The target was a DUF5655 domain-containing protein from the Terrabacteria group.

Target sequence: MDEAILHFFNQMPAALPLYEQFERRIFAELEGVTVKVQKTQIAFVNRHLFACVSFARVRKKKDCPNPYLVITFGLDRKVESPRIDVATEPYPNRWTHHLLISKAEEIDGELIAWVKEAAAFAAYK

Starting antibody Fv, numbered sequentially along each chain: VH: QVQLVQSGAEVKKPGASVKVSCKASGYTFTSYNIHWVRQAPGQGLEWMGYIDPKDGETKYHQNFKDRVTMTRDTSISTAYMELSRLRSDDTAVYYCARLITPDNEDTDDDYWGQGTTVTVSS VL: DIVMSQSPSSLSASVGDRVTITCKSSQSNLGNLVLPLKVAWYQQKPGKSPKLLIYWLYLRASGVPDRFSGSGSGTDFTLTISSLQPEDFATYYCQQIDDENTFGQGTKLEIK

Co-folded model of the target and the binder:
Amino acid sequence: MDEAILHFFNQMPAALPLYEQFERRIFAELEGVTVKVQKTQIAFVNRHLFACVSFARVRKKKDCPNPYLVITFGLDRKVESPRIDVATEPYPNRWTHHLLISKAEEIDGELIAWVKEAAAFAAYK
Amino acid sequence: QVQLVQSGAEVKKPGASVKVSCKASGYTFTSYNIHWVRQAPGQGLEWMGYIDPKDGETKYHQNFKDRVTMTRDTSISTAYMELSRLRSDDTAVYYCARLITPDNEDTDDDYWGQGTTVTVSS
Amino acid sequence: DIVMSQSPSSLSASVGDRVTITCKSSQSNLGNLVLPLKVAWYQQKPGKSPKLLIYWLYLRASGVPDRFSGSGSGTDFTLTISSLQPEDFATYYCQQIDDENTFGQGTKLEIK
């Protein structure tokens, strides 16, 4: 395990298994992905940044489960799903989506499909 | 509940120093950083820095780092901000606060002191 | 240094109006998808301490009515008051919550 990743999870060690499962799915299903650990996010990059994980406060603290992890991904369309906590449009037809997960079961085919779509979009833009 | 109570108004001459106190109550003093923010008359809010009361570590905005000193006394749950070499444009209301910032992300609310007016005049 | 530029500097409005206040960060957020969420909005009335309205871009602080909402993306952020009330006439500040915690210069909202 990268020491920088372990340090990132010092703030919420119980979230590390969620991250490990997500990372495992990403590397199993996508090629050409590098991971960049930053102060406030762990970024997933091919030609461009296409997804990240973080502890972004997409909900009030009292409404956040413990542990939690926020998955973020960018698409050229807005995903309409109750799973998305917030979606913003920094540029026309560029949508950033943030969703909170708290259980391994939430790292499912739907989530991974969104992230794979984001990776494809980032690779060819 | 959570309160931050500041020391009273001060009148100082140019070149002097001022030390403002901020007494915290209603929570564990060492669990959250205390930020200092000032506001000159008719002007906006200006972030000055913070102190971590657990170990006394500070972070200062570069505009103040040469003149500001932030300290605390954990035995009386009190933070202090001292500004030296005062000028007339340091005339302002000085606030202490528990802000929601990267260093204080474990909260959903902010708390502000009542403010301390510092007047610098000859 | 990060600059948070608010507009307008002041604005006059009537009770019941929908008002928007904007804030633009000078900081490039390219390569960081989380930083654009780290925005807060404060209300301040004359002679009083500031009061948090919105944090993490859109979350309302305790006791803040739902007529206040925050939004934005990239470097452009908006505070909206959907139906202005008499108690809403105040000065409003945005803040980029990062290493410098920079405030905008303020927007004074006055009664028309």
């Amino acid at each position: 395990m990268d020491e920088a990743i372990l340090h990132f999870f010092n703030q919420m060690p119980a979230a590390l298994p969620l991250y490990e499962q997500f990372e495992r799915r990403i590397f199993a299903e996508l090629e050409g992905v590098t991971v960049k650990v930053q102060k406030t996010q762990i970024a997933f990059v091919n030609r461009h940044l296409f997804a990240c994980v973080s502890f972004a406060r997409v909900r009030k603290k009292k409404d956040c489960p413990n542990p939690y992890l926020v998955i973020t991904f960018g698409l050229d369309r807005k995903v309409e799903s109750p799973r998305i906590d917030v979606a913003t449009e920094p540029y026309p037809n560029r949508w950033t989506h943030h969703l909170l997960i708290s259980k391994a079961e939430e790292i499912d085919g739907e989530l991974i499909a969104w992230v794979k779509e984001a990776a494809a979009f980032a690779a060819y833009k | 509940q959570v309160q931050l109570v500041q020391s009273g108004a001060e009148v100082k001459k140019p070149g002097a120093s001022v030390k403002v106190s901020c007494k915290a109550s209603g929570y564990t003093f060492t669990s959250y950083n205390i930020h200092w923010v000032r506001q000159a008359p008719g002007q906006g809010l200006e972030w000055m820095g913070y102190i971590d009361p657990k170990d006394g570590e500070t972070k200062y905005h570069q505009n103040f780092k040469d003149r500001v000193t932030m300290t605390r006394d954990t035995s009386i749950s009190t933070a202090y901000m001292e500004l030296s070499r005062l000028r007339s444009d340091d005339t302002a209301v000085y606030y202490c606060a528990r802000l929601i910032t990267p260093d204080n992300e474990d909260t959903d609310d902010d708390y502000w002191g009542q403010g301390t007016t510092v007047t610098v005049s000859s | 240094d990060i600059v948070m530029s608010q507009s307008p500097s002041s604005l006059s409005a009537s009770v019941g109006d929908r008002v928007t206040i904007t804030c633009k960060s000078s900081q490039s957020n390219l390569g960081n998808l989380v930083l654009p969420l780290k925005v807060a909005w404060y209300q301040q009335k004359p002679g009083k301490s500031p009061k948090l309205l919105i944090y993490w871009l859109y979350l309302r602080a305790s006791g803040v009515p739902d007529r206040f909402s925050g939004s934005g993306s990239g470097t452009d952020f908006t505070l909206t008051i959907s139906s202005l009330q008499p108690e809403d006439f105040a000065t409003y500040y945005c803040q980029q919550i990062d290493d410098e915690n920079t405030f905008g210069q303020g927007t004074k909202l006055e009664i028309k």

All structures and binding outcomes described here were computational predictions, and none was measured.

In trial 1, heavy Asp106 was changed to Ile and light Asn32 to Tyr. The aspartate had formed a salt bridge with target Lys61, and the asparagine a hydrogen bond with target Thr40. The predicted effect on binding was strongly unfavorable, and the variant could not be placed reliably on the target. Loss of either polar interaction could have been responsible. The starting design remained the parent sequence.

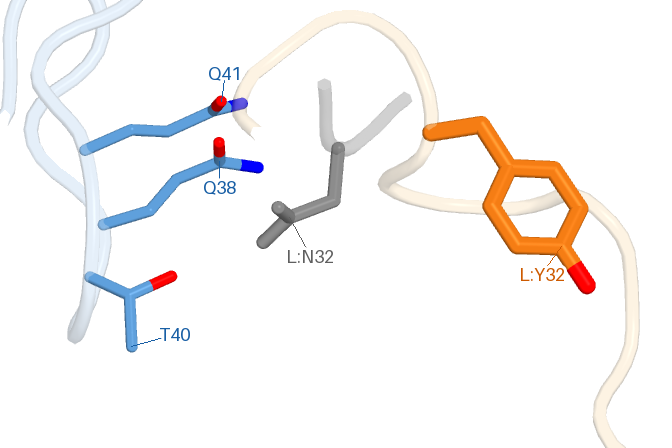
Light Asn32 to Tyr, superimposed on the parent pose, with the old side chain in gray, the new one in orange and target Gln38, Thr40 and Gln41 in blue. In every panel, a dashed line is a polar contact in that particular model; a bond that most other predictions lack is treated as absent in the text.

Trial 2 changed light Leu37 to Lys and light Tyr58 to Ala. The leucine had rested against target His98, while the tyrosine had contacted target Val58 and Val86 and hydrogen-bonded to the Val58 backbone. The computed consequence for complex formation was a large loss, with no dependable binding geometry. Both changes plausibly weakened nonpolar packing, and neither was kept.

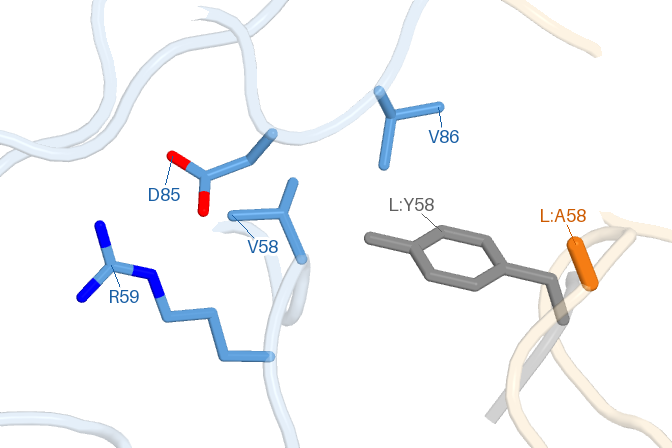
Light Tyr58 to Ala, with target Val58, Arg59, Asp85 and Val86.

Trial 3 changed heavy Asp108 to Glu and light Tyr58, the partner of the two target valines, to Trp. The aspartate had formed a salt bridge with target Arg57, lain against target Lys60 and Lys61, and hydrogen-bonded to the Lys61 backbone. Relative to the parent sequence, the variant was predicted to bind much worse and was discarded. No reliable complex emerged although charge and aromaticity were conserved, suggesting that exact shape mattered at one or both positions.

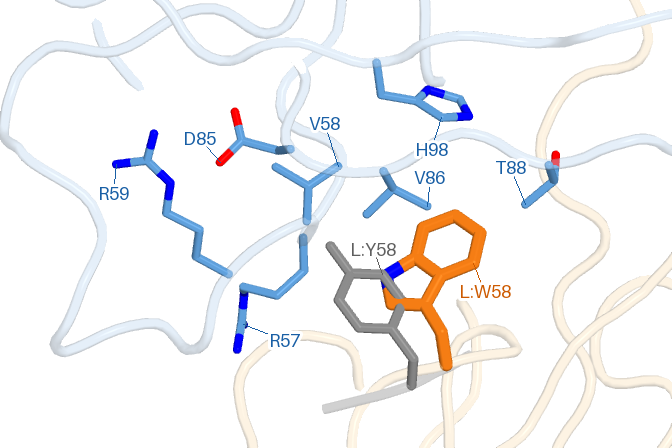
Light Tyr58 to Trp, with target residues including Val58, Val86 and His98.

Trial 4 changed heavy Glu105 to Ile and light Leu33 to Phe. Their backbones had hydrogen-bonded to target Arg57 and Gln41, respectively, and the leucine had sat among target Leu49, Ala51, Cys52 and Thr72. The predicted effect on binding was favorable, and the variant became the parent sequence.

Both backbone bonds persisted. The isoleucine packed against target Phe55, Arg57 and Tyr68, while the phenylalanine kept the leucine's partners and also reached target Phe50, Phe73 and Thr96. Elsewhere, heavy Pro102 gained contact with target Thr40, and heavy Asp106 lost its salt bridge. Greater burial of nonpolar surface probably explained the gain, although neither change was tested alone.

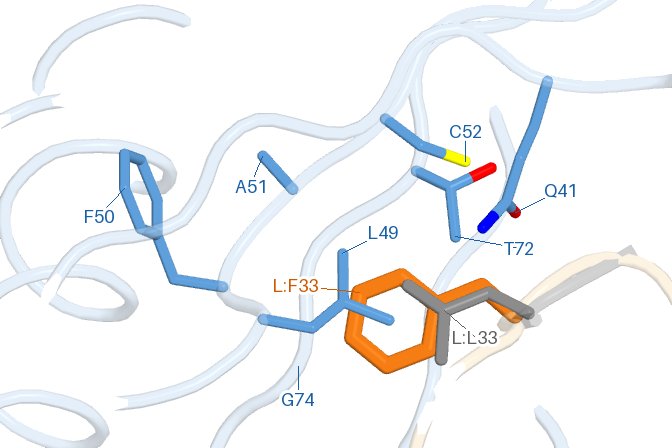
Light Leu33 to Phe, with target residues including Leu49, Phe50, Ala51, Cys52 and Thr72.

Trial 5 changed heavy Pro102, which lay against target Thr40, to Asp, and heavy Asp108, the salt-bridge partner of target Arg57, to Gln. Modelled complex formation suffered a large loss, and the pair was dropped. No trustworthy pose was obtained. Removing a negative charge beside the basic target loop was a plausible cause, but the new aspartate could also have contributed.

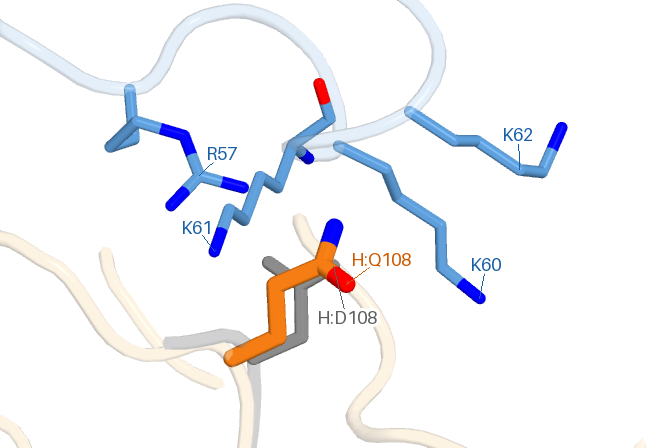
Heavy Asp108 to Gln, superimposed on the parent pose, with target Arg57, Lys60, Lys61 and Lys62.

Trial 6 changed heavy Asn104, a CDR-H3 residue without a persistent target contact, to Ser. The variant was expected to bind worse than the parent sequence and was not kept. The serine only grazed target Arg57, and the contacts did not explain the decline.

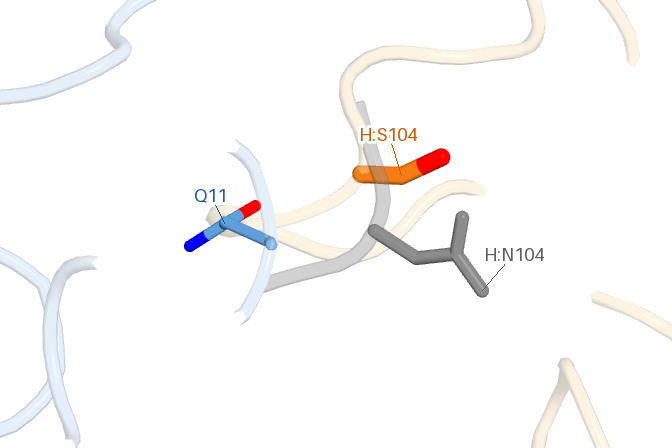
Heavy Asn104 to Ser, with target Gln11.

Trial 7 changed heavy Asp103 to Leu and light Arg60 to Gln. The aspartate had brushed target Gln11, and the arginine's backbone had hydrogen-bonded to target Lys60. The predicted effect on binding was roughly neutral, so the parent sequence stood. The leucine packed against target Lys39 and light Asn29 gained a hydrogen bond to target Tyr91, but the glutamine scarcely reached target Lys60. These gains and losses may have cancelled.

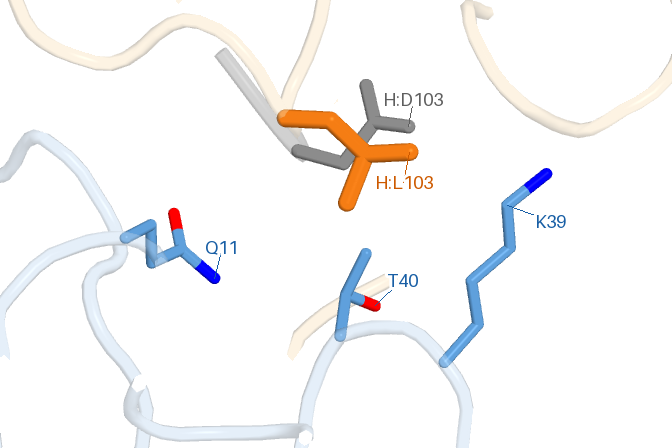
Heavy Asp103 to Leu, with target Gln11, Lys39 and Thr40.

Trial 8 changed heavy Asp103, in marginal contact with target Gln11, to Ile, and light Leu37, packed against target His98, to His. The computed result was a large loss in complex formation, without a credible pose, and neither change was retained. As in trial 2, a more polar residue at light position 37 may have disrupted packing, but neither trial isolated it.

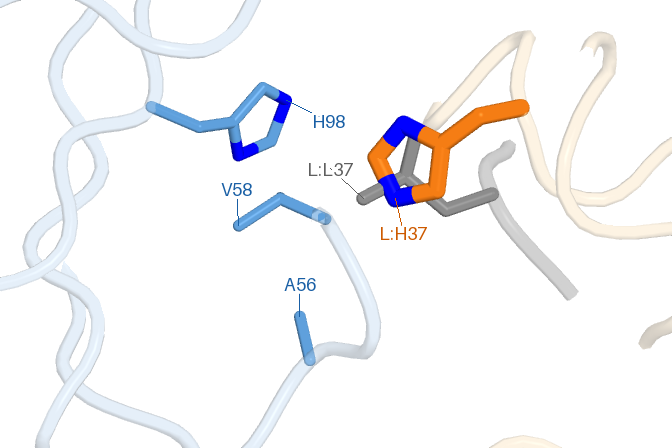
Light Leu37 to His, with target Ala56, Val58 and His98.

Trial 9 changed light Trp56, which covered target Ala56 and Arg57 from CDR-L2, to Tyr. Predicted binding was weaker than for the parent sequence, and the tryptophan stayed. The tyrosine retained only the arginine contact, and heavy Pro102 lost its packing against target Thr40. The smaller ring apparently could not span the same surface as the indole.

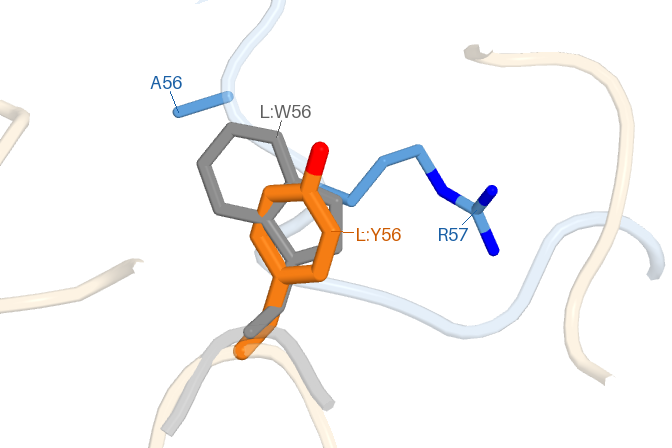
Light Trp56 to Tyr, with target Ala56 and Arg57.

Trial 10 changed heavy Asp108, which engaged target Arg57, Lys60 and Lys61, to Trp. The modelled effect on binding was strongly unfavorable, with no well-defined complex, and the change was rejected. This single change implicated the position directly: a bulky, neutral ring could not form the salt bridge and probably crowded the target loop.

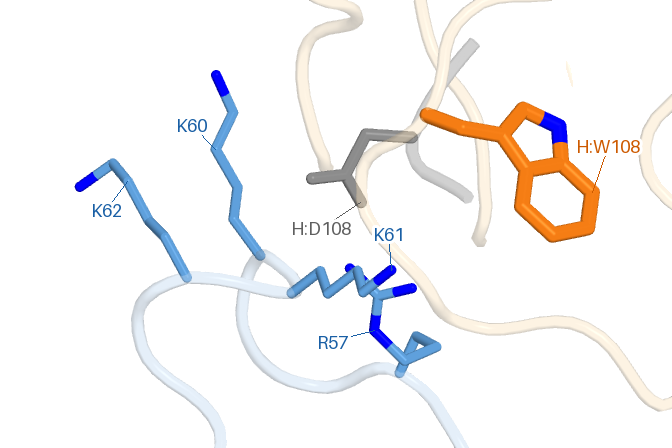
Heavy Asp108 to Trp, superimposed on the parent pose, with target Arg57, Lys60, Lys61 and Lys62.

Trial 11 changed heavy Pro102 to Tyr and light Lys38 to Tyr. Both had touched target Thr40, the lysine only faintly. There was little difference in predicted complex formation, and the parent sequence was retained. Both rings met target Thr40, with the heavy-chain tyrosine also reaching target Lys39 and the light-chain tyrosine target Ala56. Light Asn32 gained a hydrogen bond to target Thr40, but light Trp56 lost target Ala56, so the new packing may partly have displaced the old.

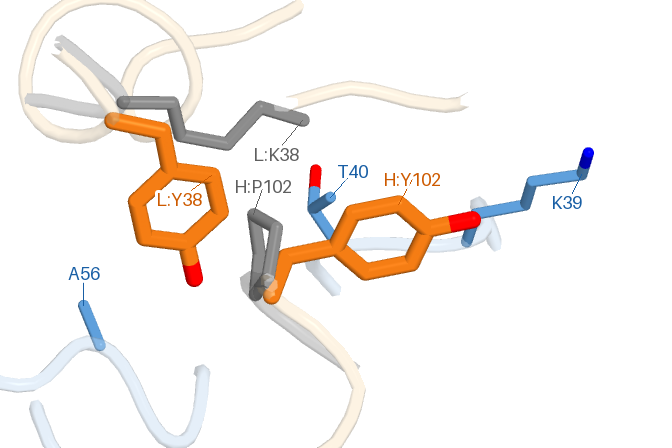
Heavy Pro102 to Tyr and light Lys38 to Tyr, with target Lys39, Thr40 and Ala56.

Trial 12 changed light Trp56, lying against target Ala56 and Arg57, to Glu. Relative to the parent sequence, the variant was predicted to bind much worse; it had no reliable pose and was discarded. Together with trial 9, this suggested that the site needed a broad packing surface more than a charge complementary to the arginine.

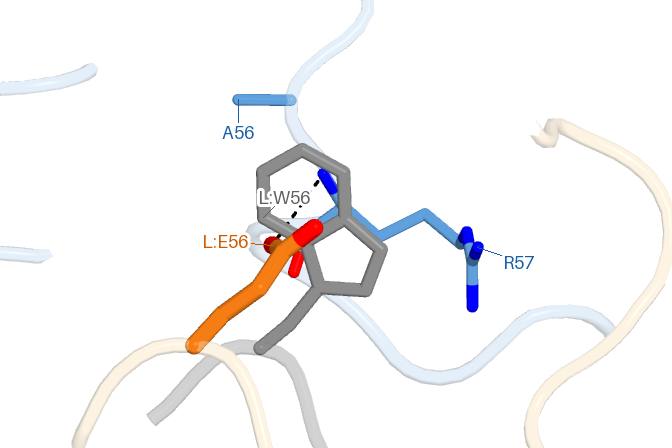
Light Trp56 to Glu, with target Ala56 and Arg57.

Trial 13 changed light Tyr55, a framework residue in slight contact with target Arg57 and Lys60, to Trp. The computed effect on binding was strongly unfavorable, and the tyrosine was kept. The larger ring may have disturbed neighboring loops, although no dependable structure was available to show this.

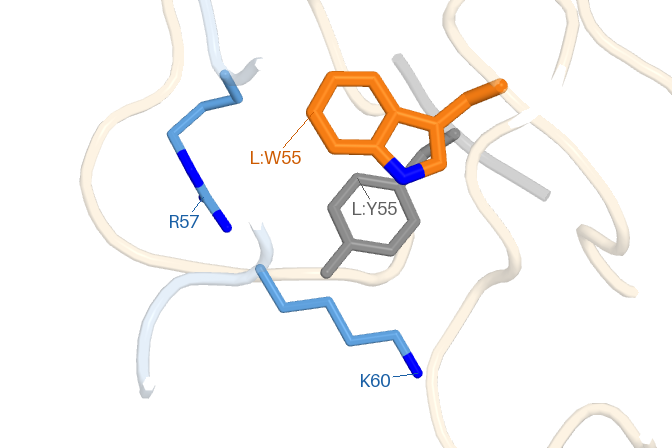
Light Tyr55 to Trp, with target Arg57 and Lys60.

Trial 14 changed light Leu59, which lay along target Arg57, Arg59 and Lys60, to Ile. The predicted consequence for complex formation was a large loss, and the change was dropped. The isoleucine missed target Arg57, and light Arg60 lost its backbone hydrogen bond to target Lys60, although a new one joined the backbones of light Gly74 and target Pro90. Branching closer to the main chain may have shifted CDR-L2 against the target.

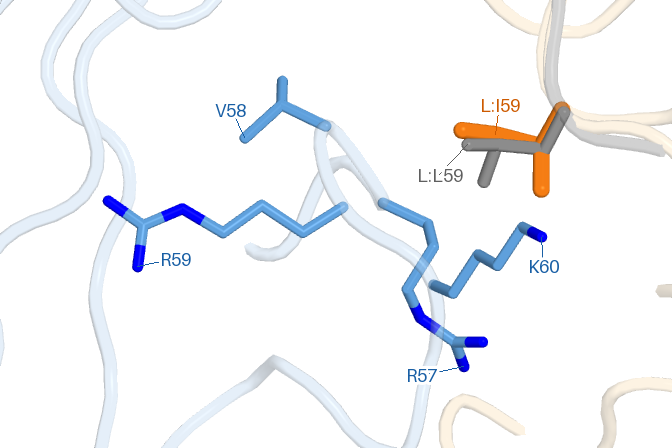
Light Leu59 to Ile, with target Arg57, Val58, Arg59 and Lys60.

Trial 15 changed heavy Pro102, which rested on target Thr40, to Ala. The variant was predicted to bind better than the parent sequence and replaced it. The alanine hardly touched that threonine, so direct contacts did not explain the gain. A small residue free of proline's backbone constraint may have let CDR-H3 settle more favorably.

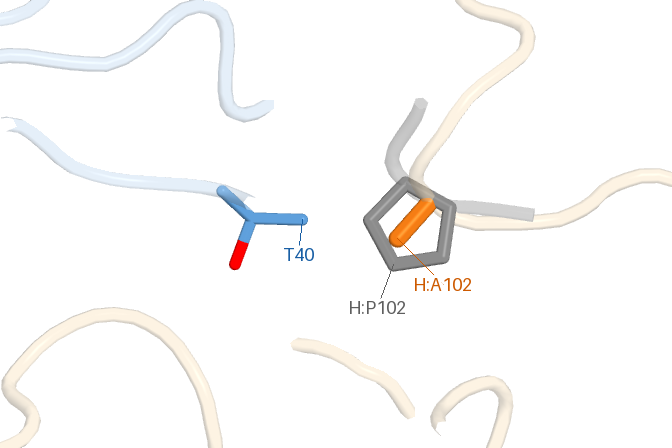
Heavy Pro102 to Ala, with target Thr40.

Trial 16 changed heavy Asp108 to Ile and light Phe33 to Thr. The aspartate had held target Arg57 and Lys61, and the phenylalanine had covered the patch around target Phe50 and Phe73. The predicted effect on binding was strongly unfavorable, no convincing pose resulted, and the parent sequence stood. Loss of the salt bridge, the aromatic packing or both was the likely cause.

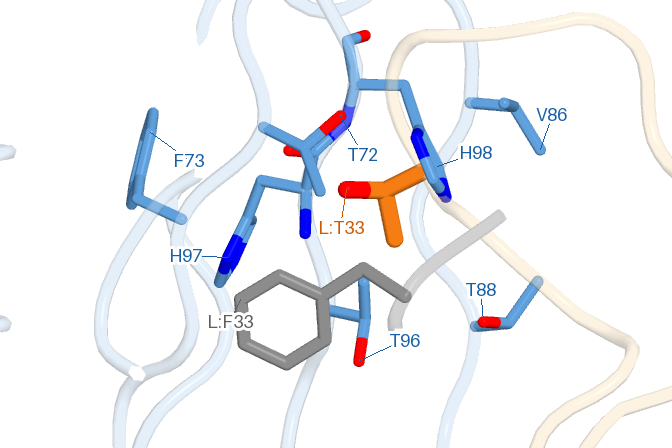
Light Phe33 to Thr, superimposed on the parent pose, with target residues including Thr72, Phe73 and Thr96.

The best design was that of trial 15, which combined heavy Pro102 to Ala, heavy Glu105 to Ile and light Leu33 to Phe. Its interface was modelled with confidence, and it was predicted to bind far better than the starting design.

Final sequence: VH: QVQLVQSGAEVKKPGASVKVSCKASGYTFTSYNIHWVRQAPGQGLEWMGYIDPKDGETKYHQNFKDRVTMTRDTSISTAYMELSRLRSDDTAVYYCARLITADNIDTDDDYWGQGTTVTVSS VL: DIVMSQSPSSLSASVGDRVTITCKSSQSNLGNFVLPLKVAWYQQKPGKSPKLLIYWLYLRASGVPDRFSGSGSGTDFTLTISSLQPEDFATYYCQQIDDENTFGQGTKLEIK

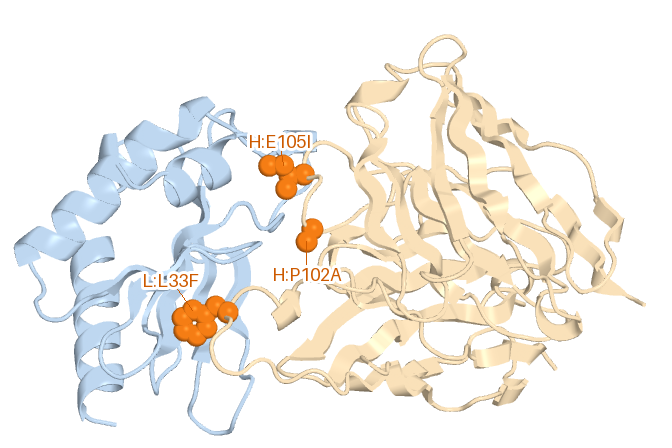
The final complex, with the target in pale blue, the binder in pale orange and the side chains that differ from the start as orange spheres.

Overall, the predictions favored a binder that engaged both the target's basic loop and its neighboring strands. At the loop, they favored Asp at heavy 108 against target Arg57 and Lys61, the broad ring of Trp at light 56, and Leu rather than Ile at light 59. Hydrophobic Ile at heavy 105, beside target Phe55, and Phe at light 33, on the strands around target Phe50 and Phe73, were favored as a pair. Light Leu37 and Tyr58 appeared worth preserving, although they were altered only alongside other residues, and a small Ala was preferred to Pro at heavy 102. Backbone hydrogen bonds to target Gln41, Arg57 and Lys60 and the salt bridge from light Asp99 to target Lys39 were present in both the starting and final designs.

The predictions argued against replacing heavy Asp108, shrinking or charging light Trp56, and enlarging light Tyr55. They also cautioned against assuming that a conservative change, or a change at a position with little contact such as heavy Asn104, would be harmless.